Side-chain replacements in a minibinder against a Bacteroidota lipocalin-like protein

The target was a lipocalin-like domain-containing protein from Bacteroidota, with the sequence: MKKFLLTALIVFASTAGYAQKIDVDKDSGLITVDGRSYAKLIKENAPGQLGINKNFTITNLAGDELLYFVFTQEPERNRMGYETGKILTYYTLNFINSGGTGRRNGTMRAGGAAKLVAKNKLIVDGQIDPAAEKKFLLKYRNR

The starting design was a helical minibinder of 80 residues: DDEEEEEEDEEPSEEAQEFAEWAFDFADQAIERGNADEIERYFDSDDVFDLMQKLFKNRQNLARFMYQFQQHVERKLQQQ

Structure prediction before any mutation:
Amino acid sequence: MKKFLLTALIVFASTAGYAQKIDVDKDSGLITVDGRSYAKLIKENAPGQLGINKNFTITNLAGDELLYFVFTQEPERNRMGYETGKILTYYTLNFINSGGTGRRNGTMRAGGAAKLVAKNKLIVDGQIDPAAEKKFLLKYRNR
Amino acid sequence: DDEEEEEEDEEPSEEAQEFAEWAFDFADQAIERGNADEIERYFDSDDVFDLMQKLFKNRQNLARFMYQFQQHVERKLQQQ
């Protein structure tokens, strides 16, 4: 019995050492990854959302705009134009320099947007990495 | 992504329904007082967003509430 407790502790401590910490500063919009400056986030109220849902702009540290997150919420309609009873909720991601577009279903706040960008390593040396963008868009297709 | 299909059939909890009723009444009163800005000031909050996510657990129920609430406010403001 005592040997199982020691084994479990060692495994837990080892996996904890790999956790990536991604934070967004509320005032500046600075995105940090393990305490290192990564990018900046600008948030704005999406039209008609009463402050609930936000649009986001991701910039590099110099302030160059790289990626837009545009919120959409609308009734789903069938082929005949009638509402199905579902509400579609998603972000369209617009890669400014390439013109690439992606889609991510659901809602998010600034922390979620920052995690999506950082975990997918979309920004390298202040620019969108083309290989990372291509891989990301295969997963988050807009069509 | 088929997350919407897994959540389609659940009714909102009693607590979520009570929150929705309160929100509609809160907005109606704010509009009647001529202070519609009060609505955005309340809802533009990470704490309120987190509360709504906990109450409406089901993503479709949350999306329906948000859409219906926003439409209601827009209609009331257009009525003067």
């Amino acid at each position: 019995m005592k040997k199982f407790l020691l084994t479990a502790l060692i495994v837990f401590a080892s996996t904890a050492g790999y956790a990536q910490k991604i934070d967004v500063d509320k005032d500046s919009g600075l995105i940090t990854v393990d305490g290192r400056s990564y990018a900046k986030l600008i948030k704005e109220n999406a039209p008609g959302q009463l402050g609930i849902n936000k649009n986001f702009t991701i910039t590099n540290l110099a302030g160059d705009e790289l990626l837009y997150f545009v919120f959409t919420q609308e009734p789903e309609r069938n082929r005949m134009g009638y509402e199905t009873g579902k509400i579609l909720t998603y972000y369209t991601l617009n890669f400014i320099n390439s013109g690439g577009t992606g889609r991510r279903n659901g809602t998010m706040r600034a922390g979620g947007a920052a995690k999506l960008v950082a975990k997918n390593k979309l920004i390298v040396d202040g620019q969108i990495d083309p290989a990372a963008e291509k891989k990301f868009l295969l997963k988050y297709r807009n069509r | 992504d088929d997350e919407e299909e897994e959540e389609e059939d659940e009714e909102p909890s009693e607590e979520a329904q009570e929150f929705a009723e309160w929100a509609f009444d809160f907005a109606d009163q704010a509009i009647e007082r001529g202070n519609a800005d009060e609505i955005e000031r309340y809802f533009d909050s990470d704490d309120v967003f987190d509360l709504m996510q906990k109450l409406f657990k089901n993503r479709q129920n949350l999306a329906r509430f948000m859409y219906q609430f926003q439409q209601h406010v827009e209609r009331k403001l257009q009525q003067q």

The site combined strands and loops of the target. One loop presented the hydrophobic Leu50 and Ile52, flanked by the polar Asn45, Gln49, Asn53 and Lys54, while Gln73, Pro75, Gly85 to Ile87 and Arg109 extended the surface. The binder met it mainly with helices 3, 4 and 5. None of the binders was made or assayed, so all structures and binding effects described here are computed. Each mutant was built from, and compared with, the best design so far, called the reference.

The first mutant combined E40Y and F69Y. Both original residues lay against target Leu50, and binder Glu40 also hydrogen-bonded to target Asn45. Predicted binding was weaker. The tyrosines still reached that leucine, but the hydrogen bond was gone; either its loss or a hydroxyl near a hydrophobic surface could have been responsible.

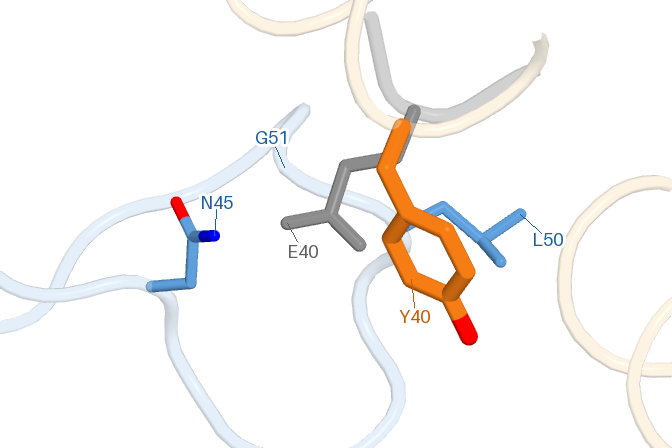
E40Y beside target Asn45, Leu50 and Gly51, with the old side chain gray, the new one orange and target residues blue. Each close-up shows one of several predicted models, with close polar atoms joined by dashes; the description keeps to bonds found in a majority of the models.

E5I, at a position with no stable target contact, was paired with F69L, which replaced the ring resting on target Leu50. The mutant ranked lower. Binder Ile5 found no partner and Leu69 kept the contact, although perhaps over less surface than the ring had covered.

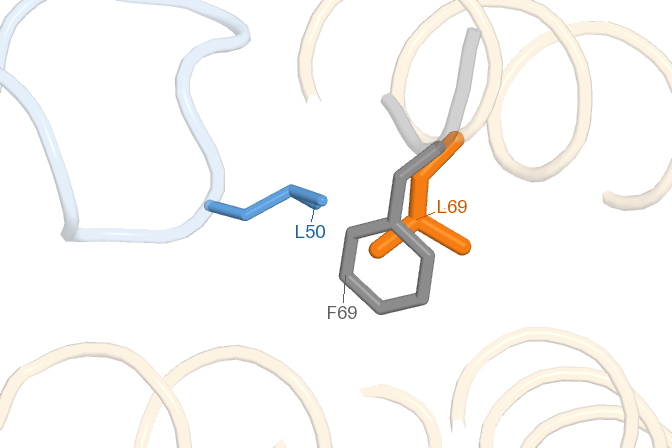
F69L next to target Leu50.

E8D shortened a helix 1 glutamate that formed a salt bridge with target Lys86. The prediction was essentially unchanged. The aspartate lost the bridge, while binder Tyr67 gained contact with target Gln73, suggesting that the bridge was dispensable.

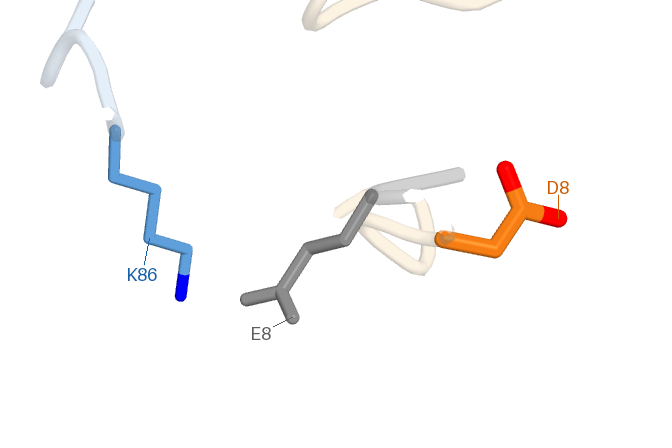
E8D with target Lys86.

I39H and Q60R came together. Binder Ile39 only grazed target Leu50, whereas binder Gln60 lay against target Lys86 and hydrogen-bonded to the backbone of target Ile87. This mutant came out far behind in the prediction. No reliable complex was obtained; arginine may have disrupted the backbone bond, or histidine the packing of helix 3.

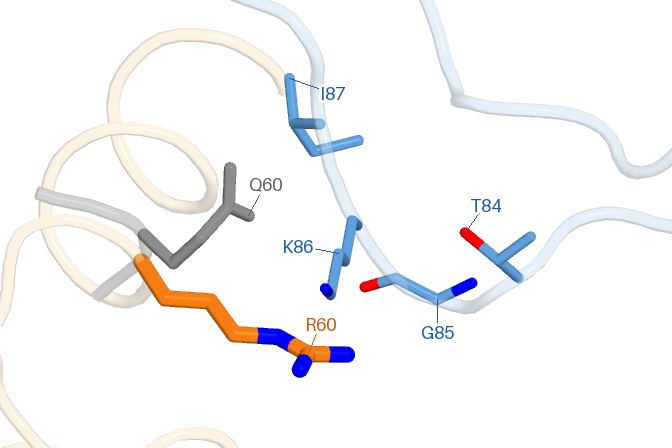
Q60R with target Thr84, Gly85, Lys86 and Ile87.

Q60R, altering the same backbone contact, was next combined with M66F, at a helix 5 methionine that touched target Ile52 and Gln73. Predicted binding was much weaker, and the binder could not be placed with confidence. The recurrence cast suspicion on Q60R, although the rigid phenylalanine might also have fitted poorly.

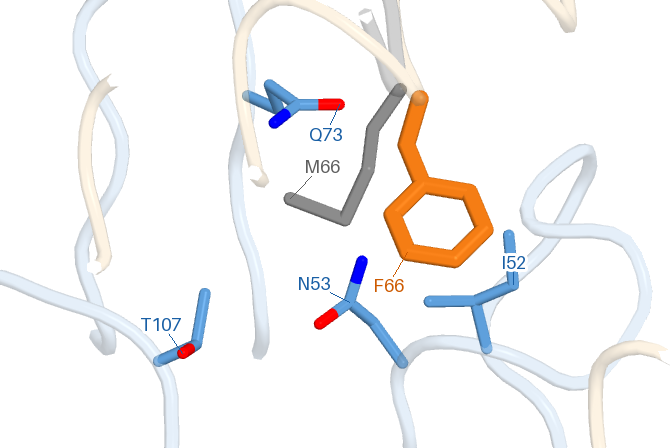
M66F laid onto the reference pose, with target Ile52, Asn53, Gln73 and Thr107.

Y67L replaced the helix 5 tyrosine that rested on target Pro75 and Ile87. The mutant ranked far lower. Its binding mode was uncertain, but aromatic rings stack well on proline, and a branched leucine probably could not supply the same flat face.

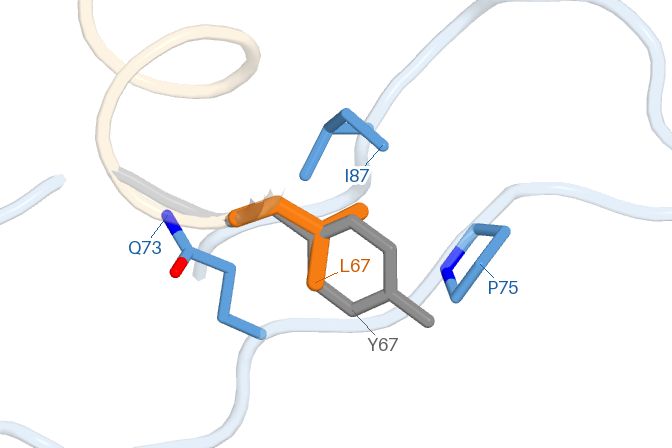
Y67L superimposed on the reference pose, with target Gln73, Pro75 and Ile87.

D44S was joined with F69L. Asp44, in a binder loop, touched target Gly51 and formed a salt bridge with target Lys54, while binder Phe69 covered target Leu50. The mutant was predicted to bind more weakly. The serine hydrogen-bonded to target Asn45 and made a backbone hydrogen bond with target Lys54, and the leucine retained its partner. Losing the charge pair may have mattered, but F69L could have sufficed.

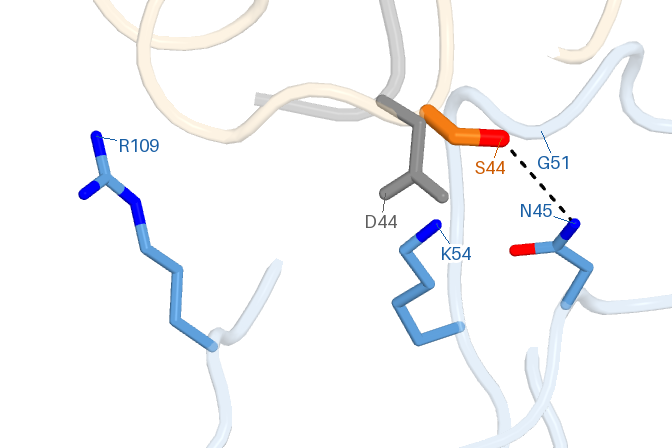
D44S among target Asn45, Gly51, Lys54 and Arg109.

E4Y and I39L changed a glutamate with no lasting target contact and the isoleucine at the fringe of target Leu50. The ranking stayed about level. Neither new residue engaged the target any further. Binder Asp44 gained a salt bridge to target Arg109 and binder Gln70 lost contact with target Leu50, shifts that may have offset each other.

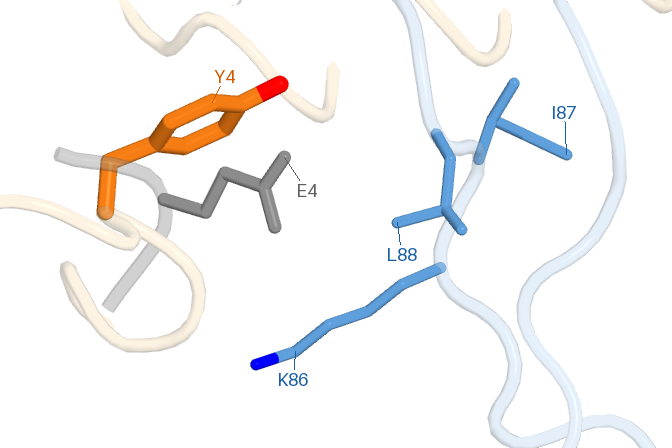
E4Y with target Lys86, Ile87 and Leu88.

Y67K put lysine in place of the ring lying on target Pro75 and Ile87. Predicted binding was far weaker, with no dependable model of the complex. Since neither leucine nor lysine could substitute, this patch appeared to favor an aromatic ring.

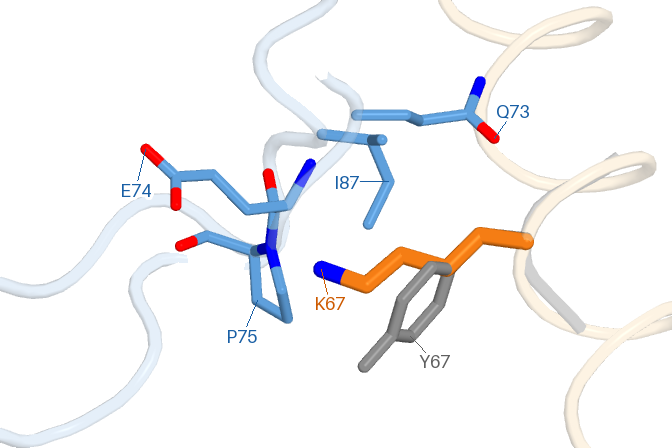
Y67K laid onto the reference pose, with target Gln73, Glu74, Pro75 and Ile87.

D44K reversed the charge of the aspartate paired with target Lys54. The mutant fell far behind in the prediction. Its contacts could not be assigned, but repulsion from target Lys54 and nearby Arg109 was a plausible cause.

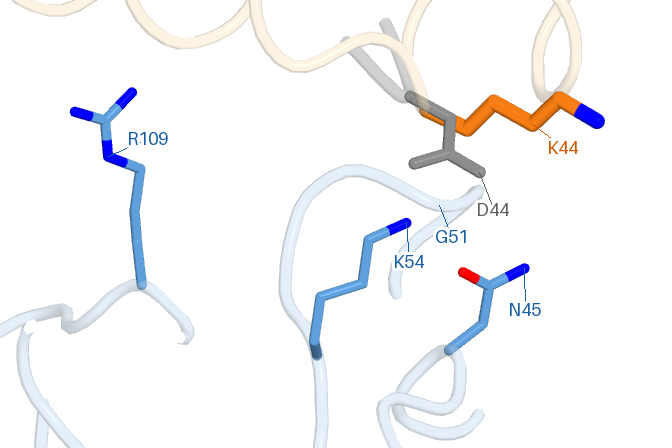
D44K with target Asn45, Gly51, Lys54 and Arg109.

D1Q and R64E altered the binder's first residue, which had no steady partner, and a helix 5 arginine hydrogen-bonded to the backbone of target Gly85. The pair ranked much lower and gave no trustworthy pose. Glutamate cannot donate a hydrogen bond as arginine does, making R64E the likelier cause, though it was not isolated.

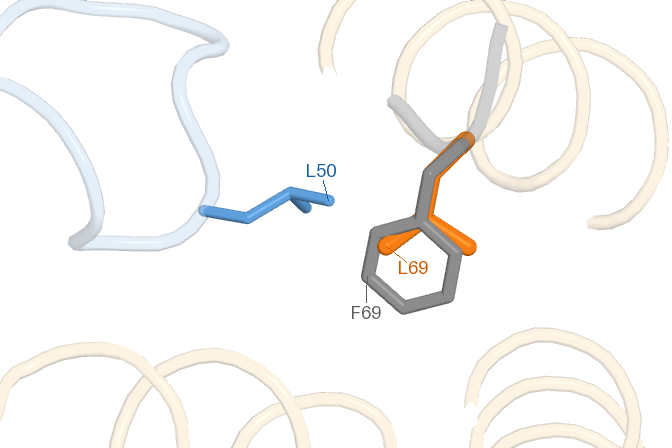
R64E near target Gly85, Lys86 and Ile87.

F43Q removed a helix 3 ring that lay on target Ile52, and the accompanying Q70L replaced a glutamine that touched target Gln49 and Leu50 and hydrogen-bonded to the former. The mutant was predicted to bind much more weakly. Its placement was unresolved; lost hydrophobic cover over target Ile52 was one possible reason, but the effects could not be separated.

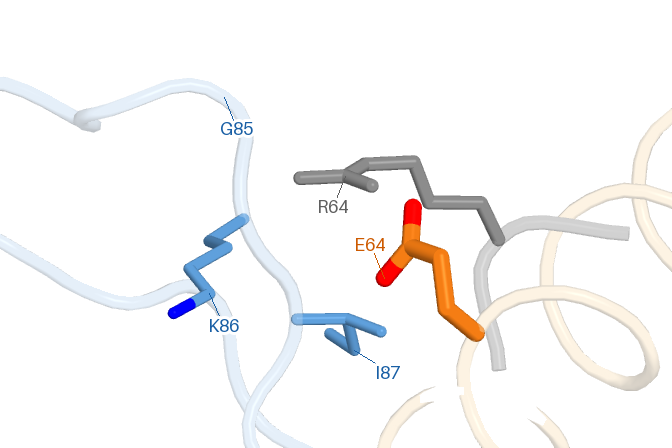

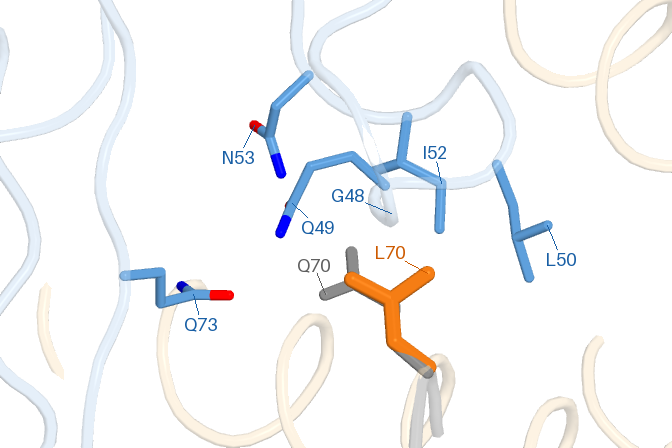

Q70L with target Gly48, Gln49, Leu50 and Ile52.

M66Q, still on the starting design, replaced the methionine lying against target Ile52 and Gln73. Predicted binding was stronger, and this mutant became the reference. The glutamine stayed on target Ile52 and added hydrogen bonds to target Asn53 and Gln73, while binder Gln70 reached target Gly48. An amide on a chain of similar length apparently suited this partly polar surface.

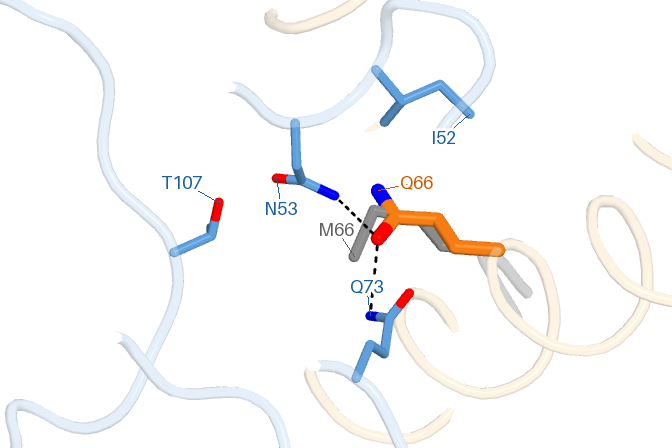
M66Q among target Ile52, Asn53, Gln73 and Thr107.

R59Q and E74Q neutralized two helix 5 residues that lacked persistent target contacts. The mutant came out ahead in the prediction, and both replacements were carried forward with M66Q. Neither glutamine made a stable contact in this model, so the contacts did not explain the gain.

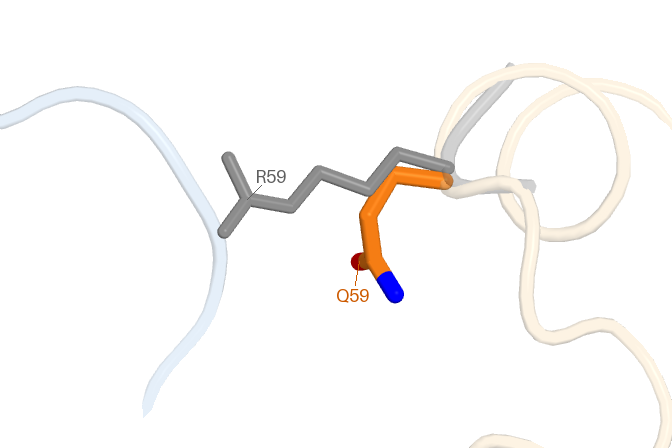
R59Q with the previous binder laid onto the new pose and no target residue close enough to draw.

D44K and D47K replaced the aspartate bridging to target Lys54 and a helix 4 aspartate with no regular partner. The mutant ranked below the reference. Binder Lys44 touched target Gly51 without the salt bridge, binder Lys47 remained unengaged, and binder Phe49 lost a contact with target Thr107. Positive charge again seemed ill suited to this basic part of the target.

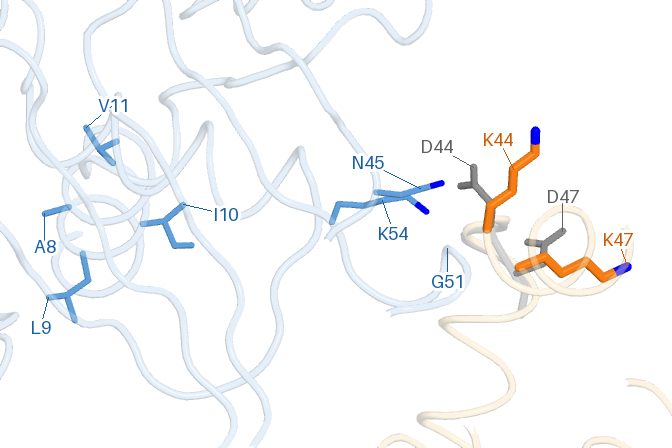
D44K and D47K, with target residues including Asn45, Gly51 and Lys54.

Q53I and Q70V followed. Binder Gln53, in helix 4, only brushed target Thr107, whereas binder Gln70 lay along target Gly48, Gln49 and Leu50 and hydrogen-bonded to that glutamine. The mutant was predicted to bind more tightly and became the reference. The isoleucine had no steady contact, and the valine rested on target Gln49 and Leu50 without the hydrogen bond. Elsewhere, binder Asp44 gained a hydrogen bond to target Asn45, binder Asp46 formed a salt bridge with target Lys43, and target Ile52 exchanged binder Met52 for Phe49. The compact valine may have let the interface resettle, but the credit belonged to the pair.

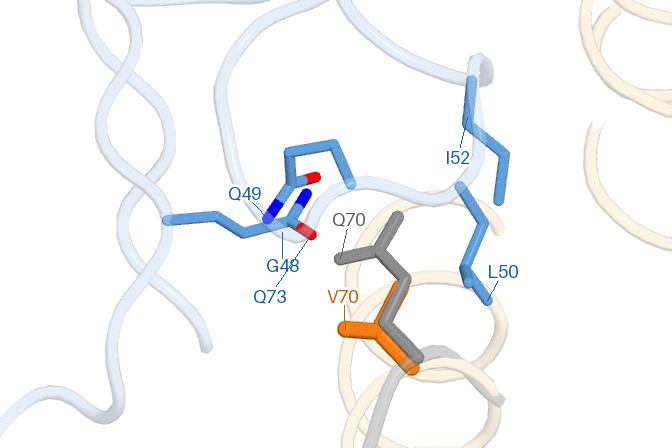
Q70V with target Gly48, Gln49, Leu50, Ile52 and Gln73.

A63G removed a helix 5 methyl group that sat against target Ile87. Predicted binding weakened. The glycine made a backbone hydrogen bond with target Gln73, which lost its bond to binder Gln66, and binder Gln59 met target Gly106. Lost packing and glycine's low helix propensity probably outweighed the new contacts.

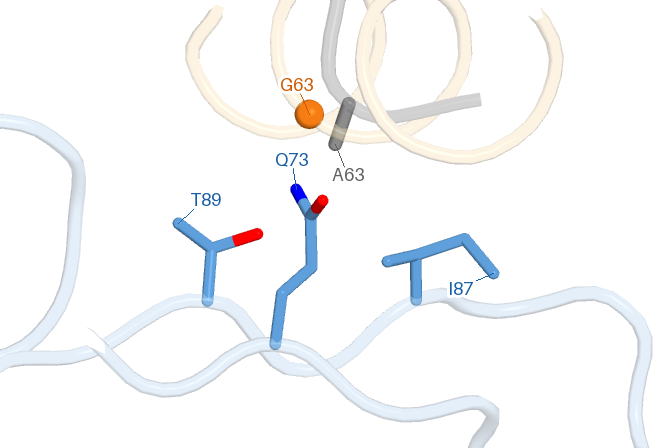
A63G beside target Gln73, Ile87 and Thr89.

E10V changed a binder loop residue that had no sustained contact with the target. The mutant ranked about the same and was not retained. The valine likewise found no partner, consistent with a position outside the interface.

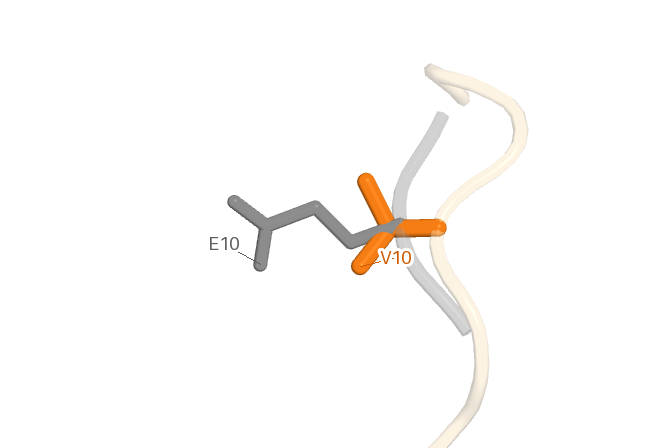
E10V, with no target residue near enough to draw.

The best design carried Q53I, R59Q, M66Q, Q70V and E74Q. It ranked far higher than the start, and its interface was predicted with confidence. Its sequence was: DDEEEEEEDEEPSEEAQEFAEWAFDFADQAIERGNADEIERYFDSDDVFDLMIKLFKNQQNLARFQYQFVQHVQRKLQQQ

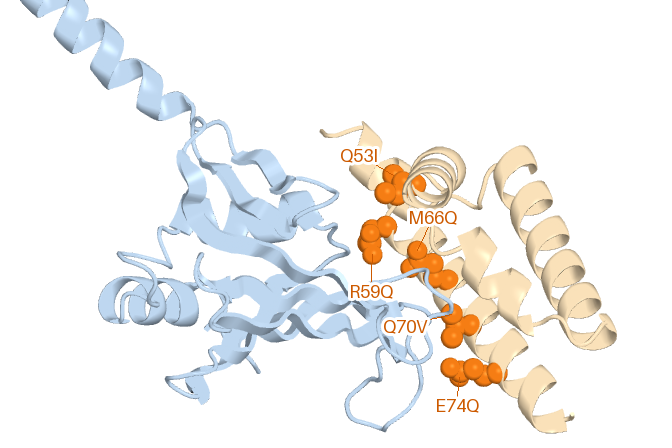
The final complex, with the target pale blue, the binder pale orange and side chains that differ from the start as orange spheres.

Overall, the predictions favored hydrophobic cover over target Leu50 and Ile52, supplied by binder Phe43, Phe49, Phe69, Val70 and Val73. Every mutant that replaced Phe69 ranked lower, although each carried another replacement. At target Pro75 and Ile87, they favored the aromatic binder Tyr67, supported by the small Ala63. The clearest isolated gain came from binder Gln66, which combined packing with hydrogen bonds to target Asn53 and Gln73.

Around these patches, the favored design matched the target's polar groups. Binder Asp44, Asp46 and Asp50 paired with target Lys54, Lys43 and Arg109, respectively, and binder Glu40 hydrogen-bonded to target Asn45. Binder Gln60 and Arg64 held the target backbone at Ile87 and Gly85, and in the final model binder Gln59 hydrogen-bonded to target Thr89. The predictions argued against lysine at binder position 44, leucine or lysine at 67 and glycine at 63. Less certainly, because those changes came in pairs, they also disfavored replacing binder Phe43, Gln60 or Arg64.